# Fitting a minibinder to a mycobacterial TetR family regulator

The site on this TetR family transcriptional regulator from Mycobacteriaceae poses a mixed chemical problem. Its helices expose aromatic and aliphatic side chains, bordered by both acidic and basic residues. A partner has to cover the nonpolar surface without stranding a charge away from water.

Target sequence: MLLELLRIDEARLAAELSRFLDGPHDLPAVLHETVRLVLELESRWGAKLFRDVVGLYFSPTRPEEEQWAQHQTFVLLAAEIERSRHRGELYDDTDCYDGAAFFLVGLYALLTSYRDIGPERESVLRRFVKSTVRSLQPQG

Starting minibinder, 75 residues: SSSSSRSSLLSIAERMAKRVRDFAKKRGNKRNARIARALLSRFERATDDDDTDEDTLFFLAVAFAFFLAFILRRS

This is the structural model for those sequences.
């Protein structure tokens, strides 16, 4: 039951992200929007539950299927990275699944490390998005 | 100069990458093996380039440490 309620909230997040993708955007905007939505989820669940749920994502004894990495938010991010690659905006050899996985894992890692809402957390999240974009987009 | 900081971050990330690589060789959770592959792929690209900045190494180290902490703690 708890896992099903968490899936409903994750599906809601994915639906919100999908709606954002229907409007004008670029990759940095998509990543920033994803951060915003995950922060809203953290706020709704509270910091303790949010960290517990993150632990379940990586648990080897997780009761659901091993394919939680195919979760709707992950799939949407991977698809958007792939569309950006097809538009010629990213390195030609970009692996969209690796990019989406790194971004989400990195985001969760930062949120569990920088627990206090404030300017330090905001700064590190902004730098993380910028670093992620630089790793995917060619210079010049 | 940030050269000493970059070298320290590289050393930390490299040690963690070795531990993640050892985990990825074991039979286990397919999602976590895929995630380990993604982190290692990003690390290998980053270390192939002498111009990799400190932020990239820092975020890799954070991601590796987080991944290892949740696996090593088991749940």
């Amino acid at each position: 039951m708890l896992l099903e309620l968490l899936r409903i909230d994750e599906a809601r997040l994915a639906a919100e992200l999908s709606r954002f993708l229907d409007g004008p955007h670029d990759l940095p905007a998509v990543l920033h929007e994803t951060v915003r939505l995950v922060l809203e989820l953290e706020s709704r669940w509270g910091a303790k539950l949010f960290r517990d749920v993150v632990g379940l994502y990586f648990s080897p004894t997780r009761p659901e299927e091993e394919q939680w990495a195919q979760h709707q938010t992950f799939v949407l991010l991977a698809a958007e990275i792939e569309r950006s690659r097809h538009r010629g905006e990213l390195y030609d050899d970009t692996d969209c699944y690796d990019g989406a996985a790194f971004f989400l894992v990195g985001l969760y890692a930062l949120l569990t490390s920088y627990r206090d809402i404030g300017p330090e957390r905001e700064s590190v999240l902004r730098r993380f998005v910028k670093s992620t974009v630089r790793s995917l987009q060619p210079q010049g | 100069s940030s050269s000493s900081s970059r070298s320290s971050l590289l050393s930390i990330a490299e040690r963690m990458a070795k531990r993640v690589r050892d985990f990825a060789k074991k039979r286990g959770n397919k999602r976590n093996a895929r995630i380990a592959r993604a982190l290692l792929s990003r690390f290998e690209r980053a270390t192939d380039d002498d111009d990799t900045d400190e932020d990239t190494l820092f975020f890799l180290a954070v991601a590796f440490a987080f991944f290892l902490a949740f696996i090593l703690r088991r749940s």

All structures and effects on binding described here come from computation, not experiment. The design meets the target mainly through its second and third helices. Each candidate makes several substitutions in the binder and is compared with the parent, the best design up to that point.

## Candidate 1

With histidine in place of Ala38, tyrosine in place of Leu39 and threonine in place of Phe70, the binder is predicted to bind far more weakly. No reliable complex emerges. In the parent, Ala38 lies against the target's Asp98, Leu39 against its Phe102 and Val105, and Phe70 against its Val54 and Gly55. Crowding by the new rings is plausible, as is lost packing at position 70.

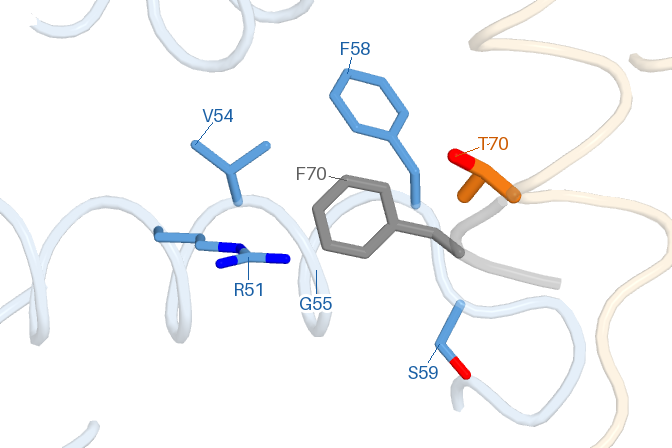
Threonine in place of Phe70 near the target's Val54, Gly55 and Phe58, with the old side chain gray, the new one orange and target residues blue. Throughout, dashed lines are the polar contacts of just the one model drawn; the text goes by what most predictions agree on, which may be fewer bonds.

## Candidate 2

Glutamate in place of both Arg31 and Asp55, with threonine in place of Phe66, is computed to be strongly unfavorable. The binding mode becomes uncertain. The parent's Phe66 sits among the target's Val54, Phe58, Val105, Tyr108 and Ala109. A small, polar threonine could hardly fill that space, making it the likeliest cause, although the charge reversal at position 31 is not tested separately.

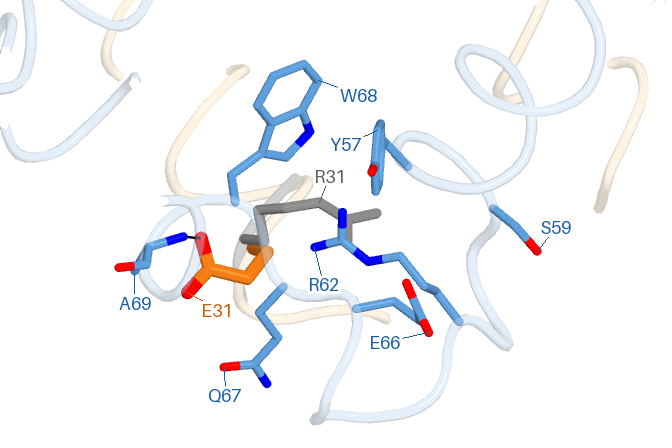
Glutamate in place of Arg31, with the target's Tyr57, Arg62, Glu66 and Trp68.

## Candidate 3

Asparagine in place of Asp55, leucine in place of Ala63 and arginine in place of Ile71 make the modelled interface deteriorate sharply. No dependable placement remains. Asparagine cannot keep the parent's salt bridge to the target's Arg127. Ala63 only grazes the target's Phe102, Val105 and Ala109, but leucine may overfill that gap, while Arg71 could bring a charge near the target's Phe58.

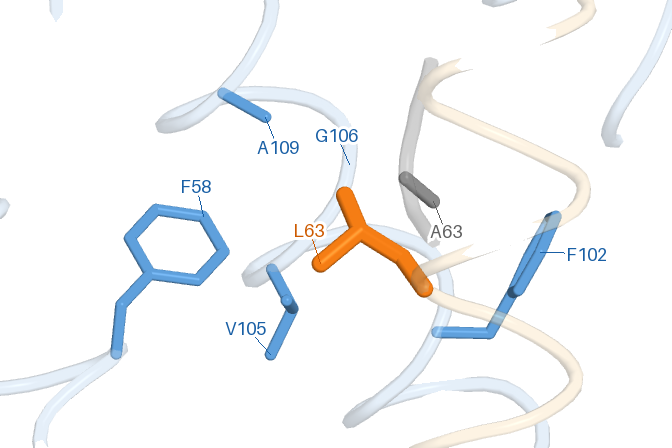
Leucine in place of Ala63, with the target's Phe102, Val105 and Ala109.

## Candidate 4

Glycine in place of Asn29, glutamate in place of Asp55 and alanine in place of Val62 are together expected to reduce affinity. Glu55 keeps the salt bridge to the target's Arg127 and also packs against it. However, Ala62 scarcely reaches the target's Ala109, and Gly29 gives up a light contact with its Ser59 and Pro60. The binder's Arg34 also loses its salt bridge to the target's Asp98. The shortened side chains seem the more likely liability.

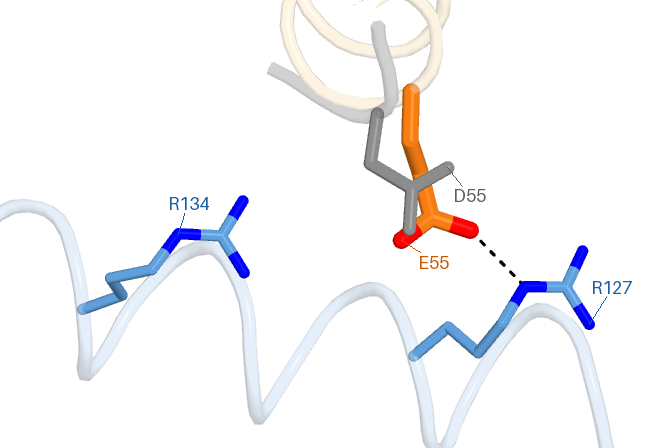
Glutamate in place of Asp55, with the target's Arg127 and Arg134.

## Candidate 5

A binder with leucine in place of Arg37, proline in place of Ala63 and tyrosine in place of Phe70 underperforms badly in silico. It finds no convincing position on the target. Arg37 has no lasting contact to lose, and tyrosine adds only a hydroxyl. Proline, lacking a backbone NH, probably disrupts the third helix where it faces the target.

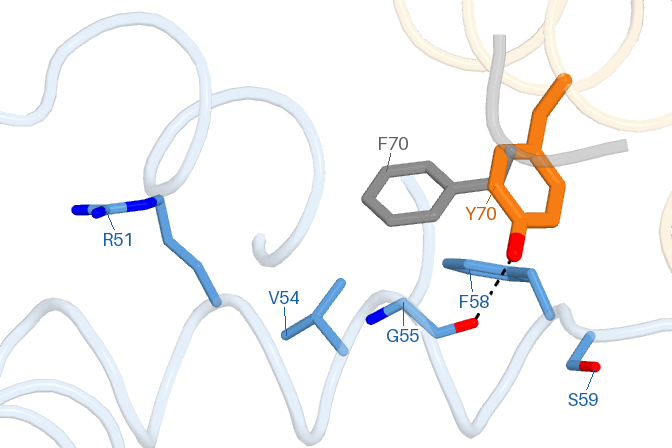
Tyrosine in place of Phe70, with the target's Val54, Gly55 and Phe58.

## Candidate 6

With arginine in place of Asp48, glutamate in place of Asp55 and valine in place of Ile71, the binder is predicted to bind more tightly. The longer Glu55 again adds packing to its salt bridge with the target's Arg127. Position 48 stays clear of the target, and position 71 trades a faint contact with the target's Phe58 for one with its Pro60. Glu55 offers the most visible explanation, but its share is unknown. This candidate becomes the parent.

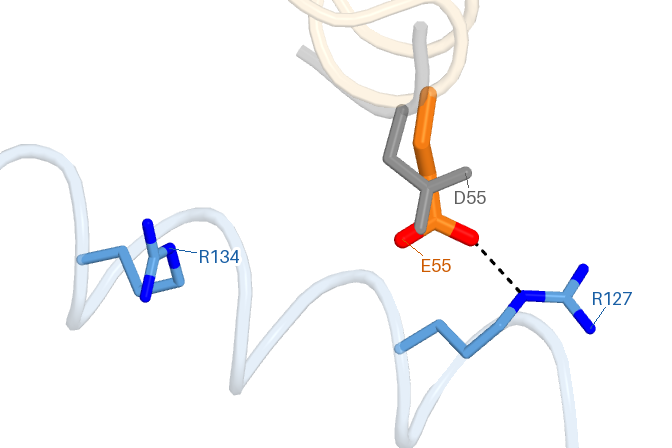
Glutamate in place of Asp55, beside the target's Arg127 and Arg134.

## Candidate 7

The candidate with methionine in place of Arg42, leucine in place of Val62 and lysine in place of Phe70 outperforms the parent in silico. Arg42 lay against the target's Phe102 and Ser135; Met42 keeps Phe102 and reaches Asp98 and Leu136. A flexible, uncharged chain plausibly suits this partly nonpolar patch. Leu62 extends its packing from the target's Ala109 to Leu110. Lys70 gives up the target's Gly55 but still rests on its Phe58, so a ring appears dispensable there. All three substitutions are carried forward.

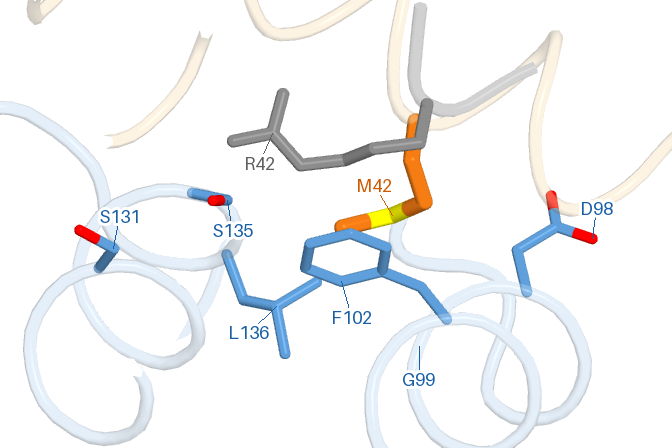
Methionine in place of Arg42, with the target's Asp98, Phe102, Ser135 and Leu136.

## Candidate 8

Proline in place of Asn32, phenylalanine in place of Met42 and alanine in place of Leu62 are expected to reduce affinity greatly. Pro32 loses the hydrogen bond to the backbone of the target's Phe58, and Ala62 no longer reaches its Ala109 or Leu110. Phe42 keeps the target's Phe102 but exchanges Asp98 and Leu136 for Ser131 and Ser135. As in candidate 4, alanine looks too short for position 62.

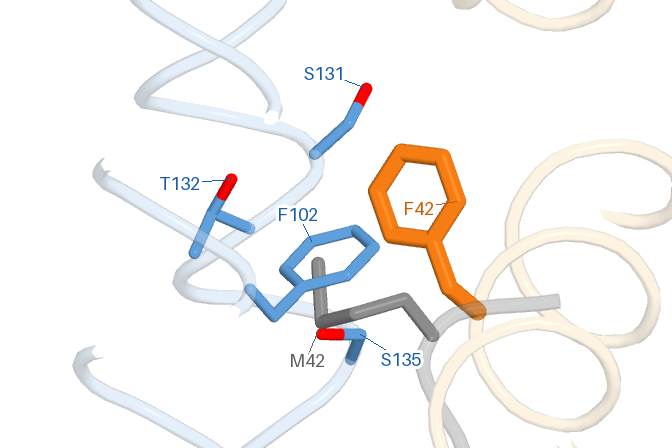
Phenylalanine in place of Met42, with the target's Phe102, Ser131 and Ser135, the old binder being laid onto the new pose.

## Candidate 9

With glutamate in place of Arg31, arginine in place of Ser41 and glutamine in place of Lys70, the modelled interface improves. The parent's Arg31 pairs with the target's Glu66 and bonds to the backbone of its Tyr57 and Ser59. Glu31 instead pairs with the target's Arg62, packs against its Gln67 and Trp68, and accepts backbone hydrogen bonds from Trp68 and Ala69. This suggests that Glu31 was not the main problem in candidate 2.

Arg41 turns a hydrogen bond to the target's Asp98 into a salt bridge, although the binder's Arg34 loses its bridges to Asp95 and Asp98. Gln70 stays on the target's Phe58. Better charge matching is a reasonable inference, and this candidate becomes the parent.

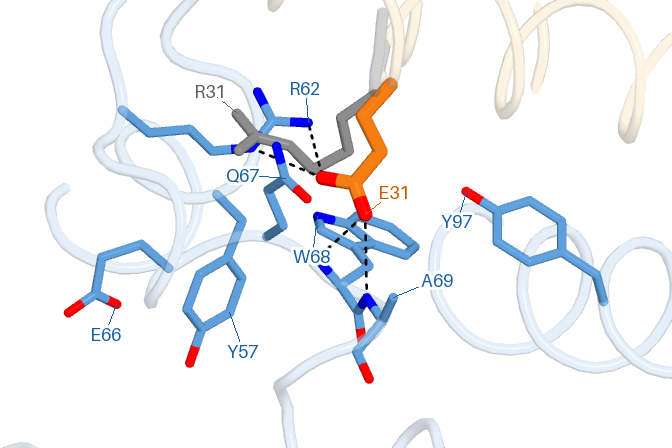
Glutamate in place of Arg31, with the target's Arg62, Gln67, Trp68 and Ala69.

## Candidate 10

Glutamate in place of Ser4, serine in place of Ala38 and isoleucine in place of Met42 are computed to be highly unfavorable. Ser38 gains a hydrogen bond to the target's Asp98 but leaves its Tyr97, and Ile42 falls short of its Leu136. The binder's Leu39 also loses the target's Val105. Position 4 makes no sustained contact before or after. These modest changes do not readily explain so large a drop.

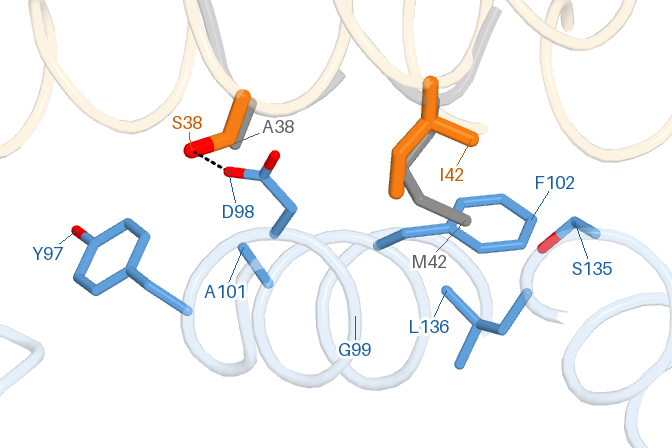
Isoleucine in place of Met42 and serine in place of Ala38, with the target's Tyr97, Asp98, Phe102 and Leu136.

## Candidate 11

With phenylalanine in place of Glu31, leucine in place of Phe59 and isoleucine in place of Phe66, the binder is predicted to bind much more weakly. The complex is no longer well defined. Phenylalanine cannot reproduce Glu31's polar bonds. The parent's Phe59 spans the target's Leu110, Val124, Arg127, Phe128 and Ser131, and smaller side chains here and at position 66 probably leave broad surfaces poorly covered.

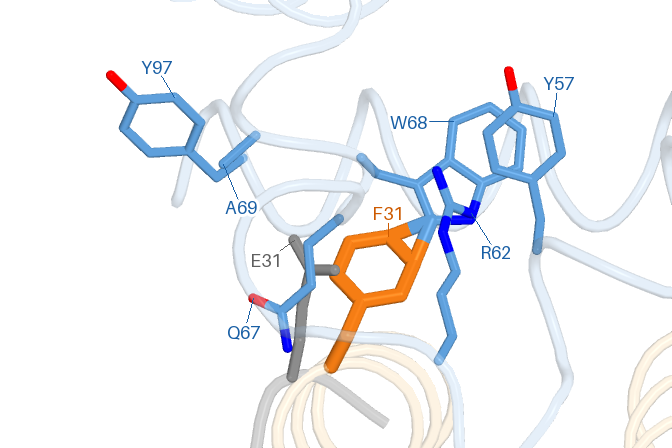
Phenylalanine in place of Glu31, with the target's Arg62, Gln67 and Trp68.

## Candidate 12

Arginine in place of Ser5, serine in place of Ala38 and isoleucine in place of Met42 leave predicted affinity essentially unchanged. Ser38 bonds to the target's Asp98 while keeping its Tyr97, and Ile42 again misses its Leu136. The pair shared with candidate 10 can therefore be tolerated. The two candidates differ only at positions 4 and 5, which make no steady target contact, so the gap between them is unexplained. The parent is retained.

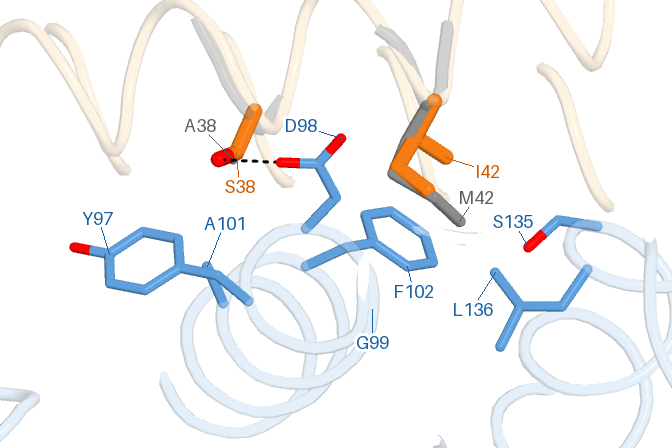
Isoleucine in place of Met42 and serine in place of Ala38, beside the target's Tyr97, Asp98 and Phe102.

## Candidate 13

Given valine in place of Thr56, leucine in place of Phe66 and isoleucine in place of Val71, the modelled interface deteriorates severely. No trustworthy arrangement is found. Valine lacks the hydroxyl with which Thr56 bonds to the target's Ser131. Leucine preserves the nonpolar character of position 66 but perhaps lacks the necessary breadth. Ile71, present in the starting design, is a weaker suspect.

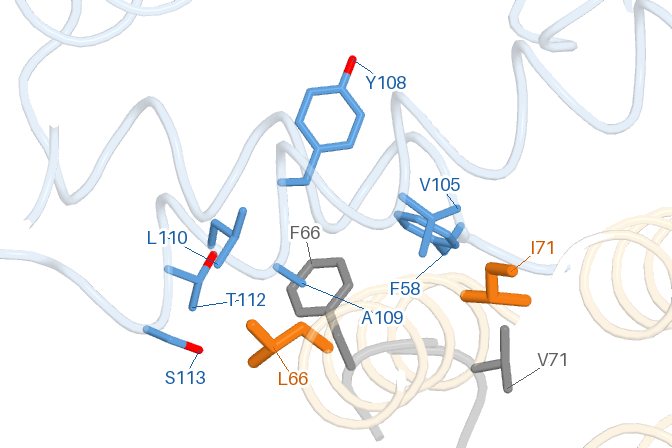
Leucine in place of Phe66 and isoleucine in place of Val71, with the target's Phe58, Tyr108 and Ala109, the variant being laid onto the earlier design's pose.

## Candidate 14

Arginine in place of Glu55, alanine in place of Phe66 and asparagine in place of Gln70 are expected to reduce affinity drastically. The binder's placement becomes unreliable. Arg55 would confront the target's Arg127 with a like charge, Ala66 removes the ring, and the shorter Asn70 may miss the target's Phe58. Any of these could contribute.

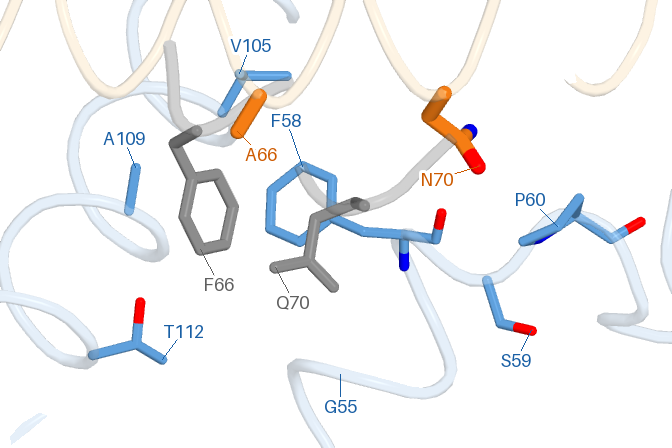
Alanine in place of Phe66 and asparagine in place of Gln70, with the target's Phe58, Ala109 and Thr112.

## Candidate 15

With valine in place of Arg34 and tyrosine in place of both Ala38 and Leu39, the design underperforms by a wide margin in silico. No credible complex results. Valine may forfeit Arg34's packing on the target's Tyr97. As in candidate 1, rings at positions 38 and 39 probably crowd the target helix carrying Asp98, Phe102 and Val105.

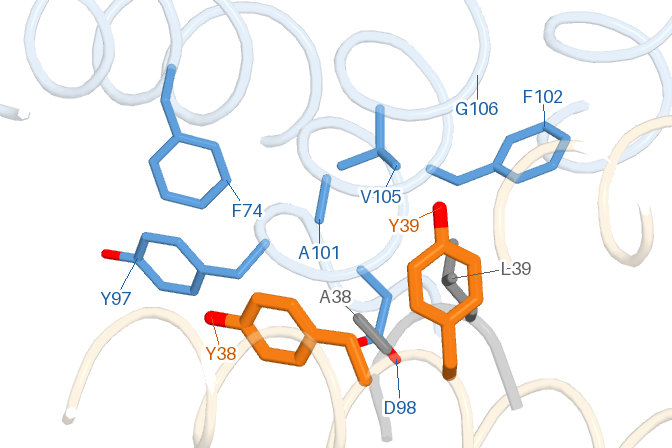
Tyrosine in place of Ala38 and Leu39, with the target's Tyr97, Asp98, Phe102 and Val105.

## Candidate 16

Arginine in place of Glu31, isoleucine in place of Ala38 and lysine in place of Arg45 are computed to be markedly unfavorable. Arg31 bonds to the target's Gln67 and Tyr57 backbone but abandons the salt bridge to its Arg62. Ile38 trades the target's Tyr97 for Ala101. Lys45 only brushes the target's Tyr91 and loses both the salt bridge and the backbone hydrogen bond to its Asp93. Keeping the charge seems insufficient without arginine's reach and multiple donors.

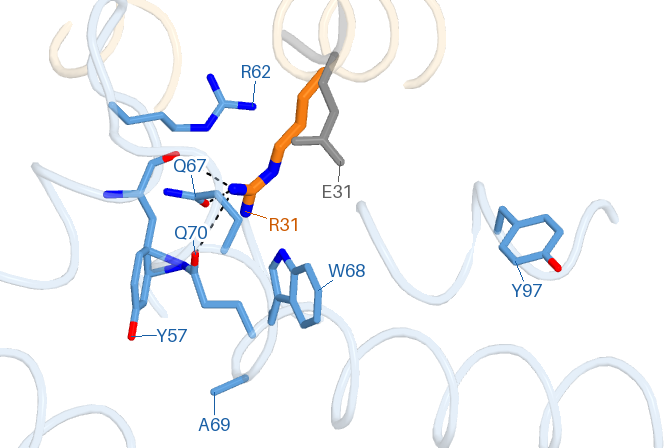
Arginine in place of Glu31, with the target's Tyr57, Arg62 and Gln67.

## Candidate 17

A binder with leucine in place of Asn29, serine in place of Asn32 and lysine in place of Arg41 is predicted to bind far more weakly. Leu29 still touches the target's Pro60 but loses the hydrogen bond to its backbone. Ser32 loses the bonds to the target's Phe58 backbone and Arg62. Since Lys41 forms salt bridges with the target's Asp95 and Asp98, the missing amides are the likelier explanation.

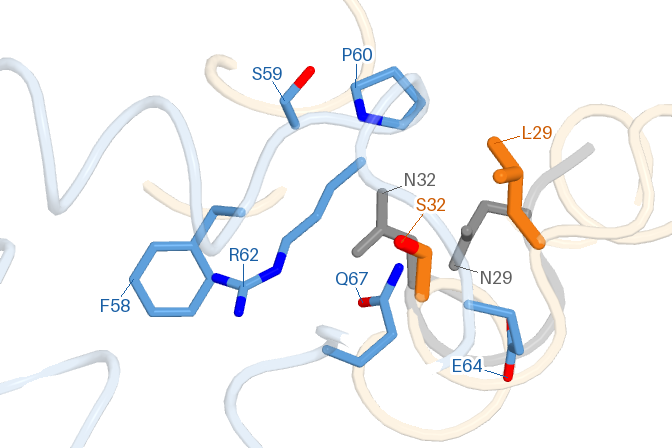
Leucine in place of Asn29 and serine in place of Asn32, with the target's Phe58, Pro60 and Arg62.

## The resulting design

Candidate 9 is the best overall and is predicted to bind much more tightly than the starting design, with a confidently modelled interface. It carries Glu31, Arg41, Met42, Arg48, Glu55, Leu62, Gln70 and Val71.

Final sequence: SSSSSRSSLLSIAERMAKRVRDFAKKRGNKENARIARALLRMFERATRDDDTDEETLFFLALAFAFFLAQVLRRS

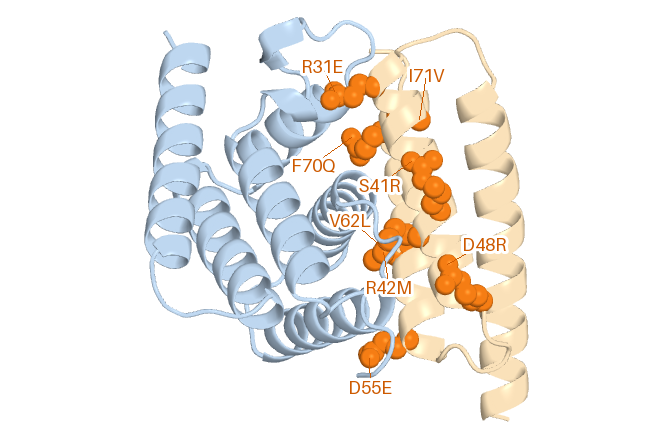
The whole final complex, with the target pale blue, the binder pale orange and side chains that differ from the start as orange spheres.

## What this target wants

The predictions favor a nonpolar center built on the binder's Phe59 and Phe66, supported by Leu39, Met42 and Leu62 against the target surface running from Phe102 to Leu110. Small residues suit binder positions 38 and 63, where the helices approach closely. Position 70 accepts a long polar side chain lying on the target's Phe58.

Around that center, they favor matched charges: the binder's Glu31 with the target's Arg62, Glu55 with its Arg127, Arg41 with its Asp98 and Arg45 with its Asp93. The binder's Asn29 and Asn32 add hydrogen bonds to the target backbone.

They disfavor replacing Phe66 with smaller residues, shrinking position 62 to alanine, putting rings at 38 and 39, placing proline at 32 or 63, and removing the acid at 55. Because every candidate combines substitutions, these preferences are inferences about what predicted binding requires at each position.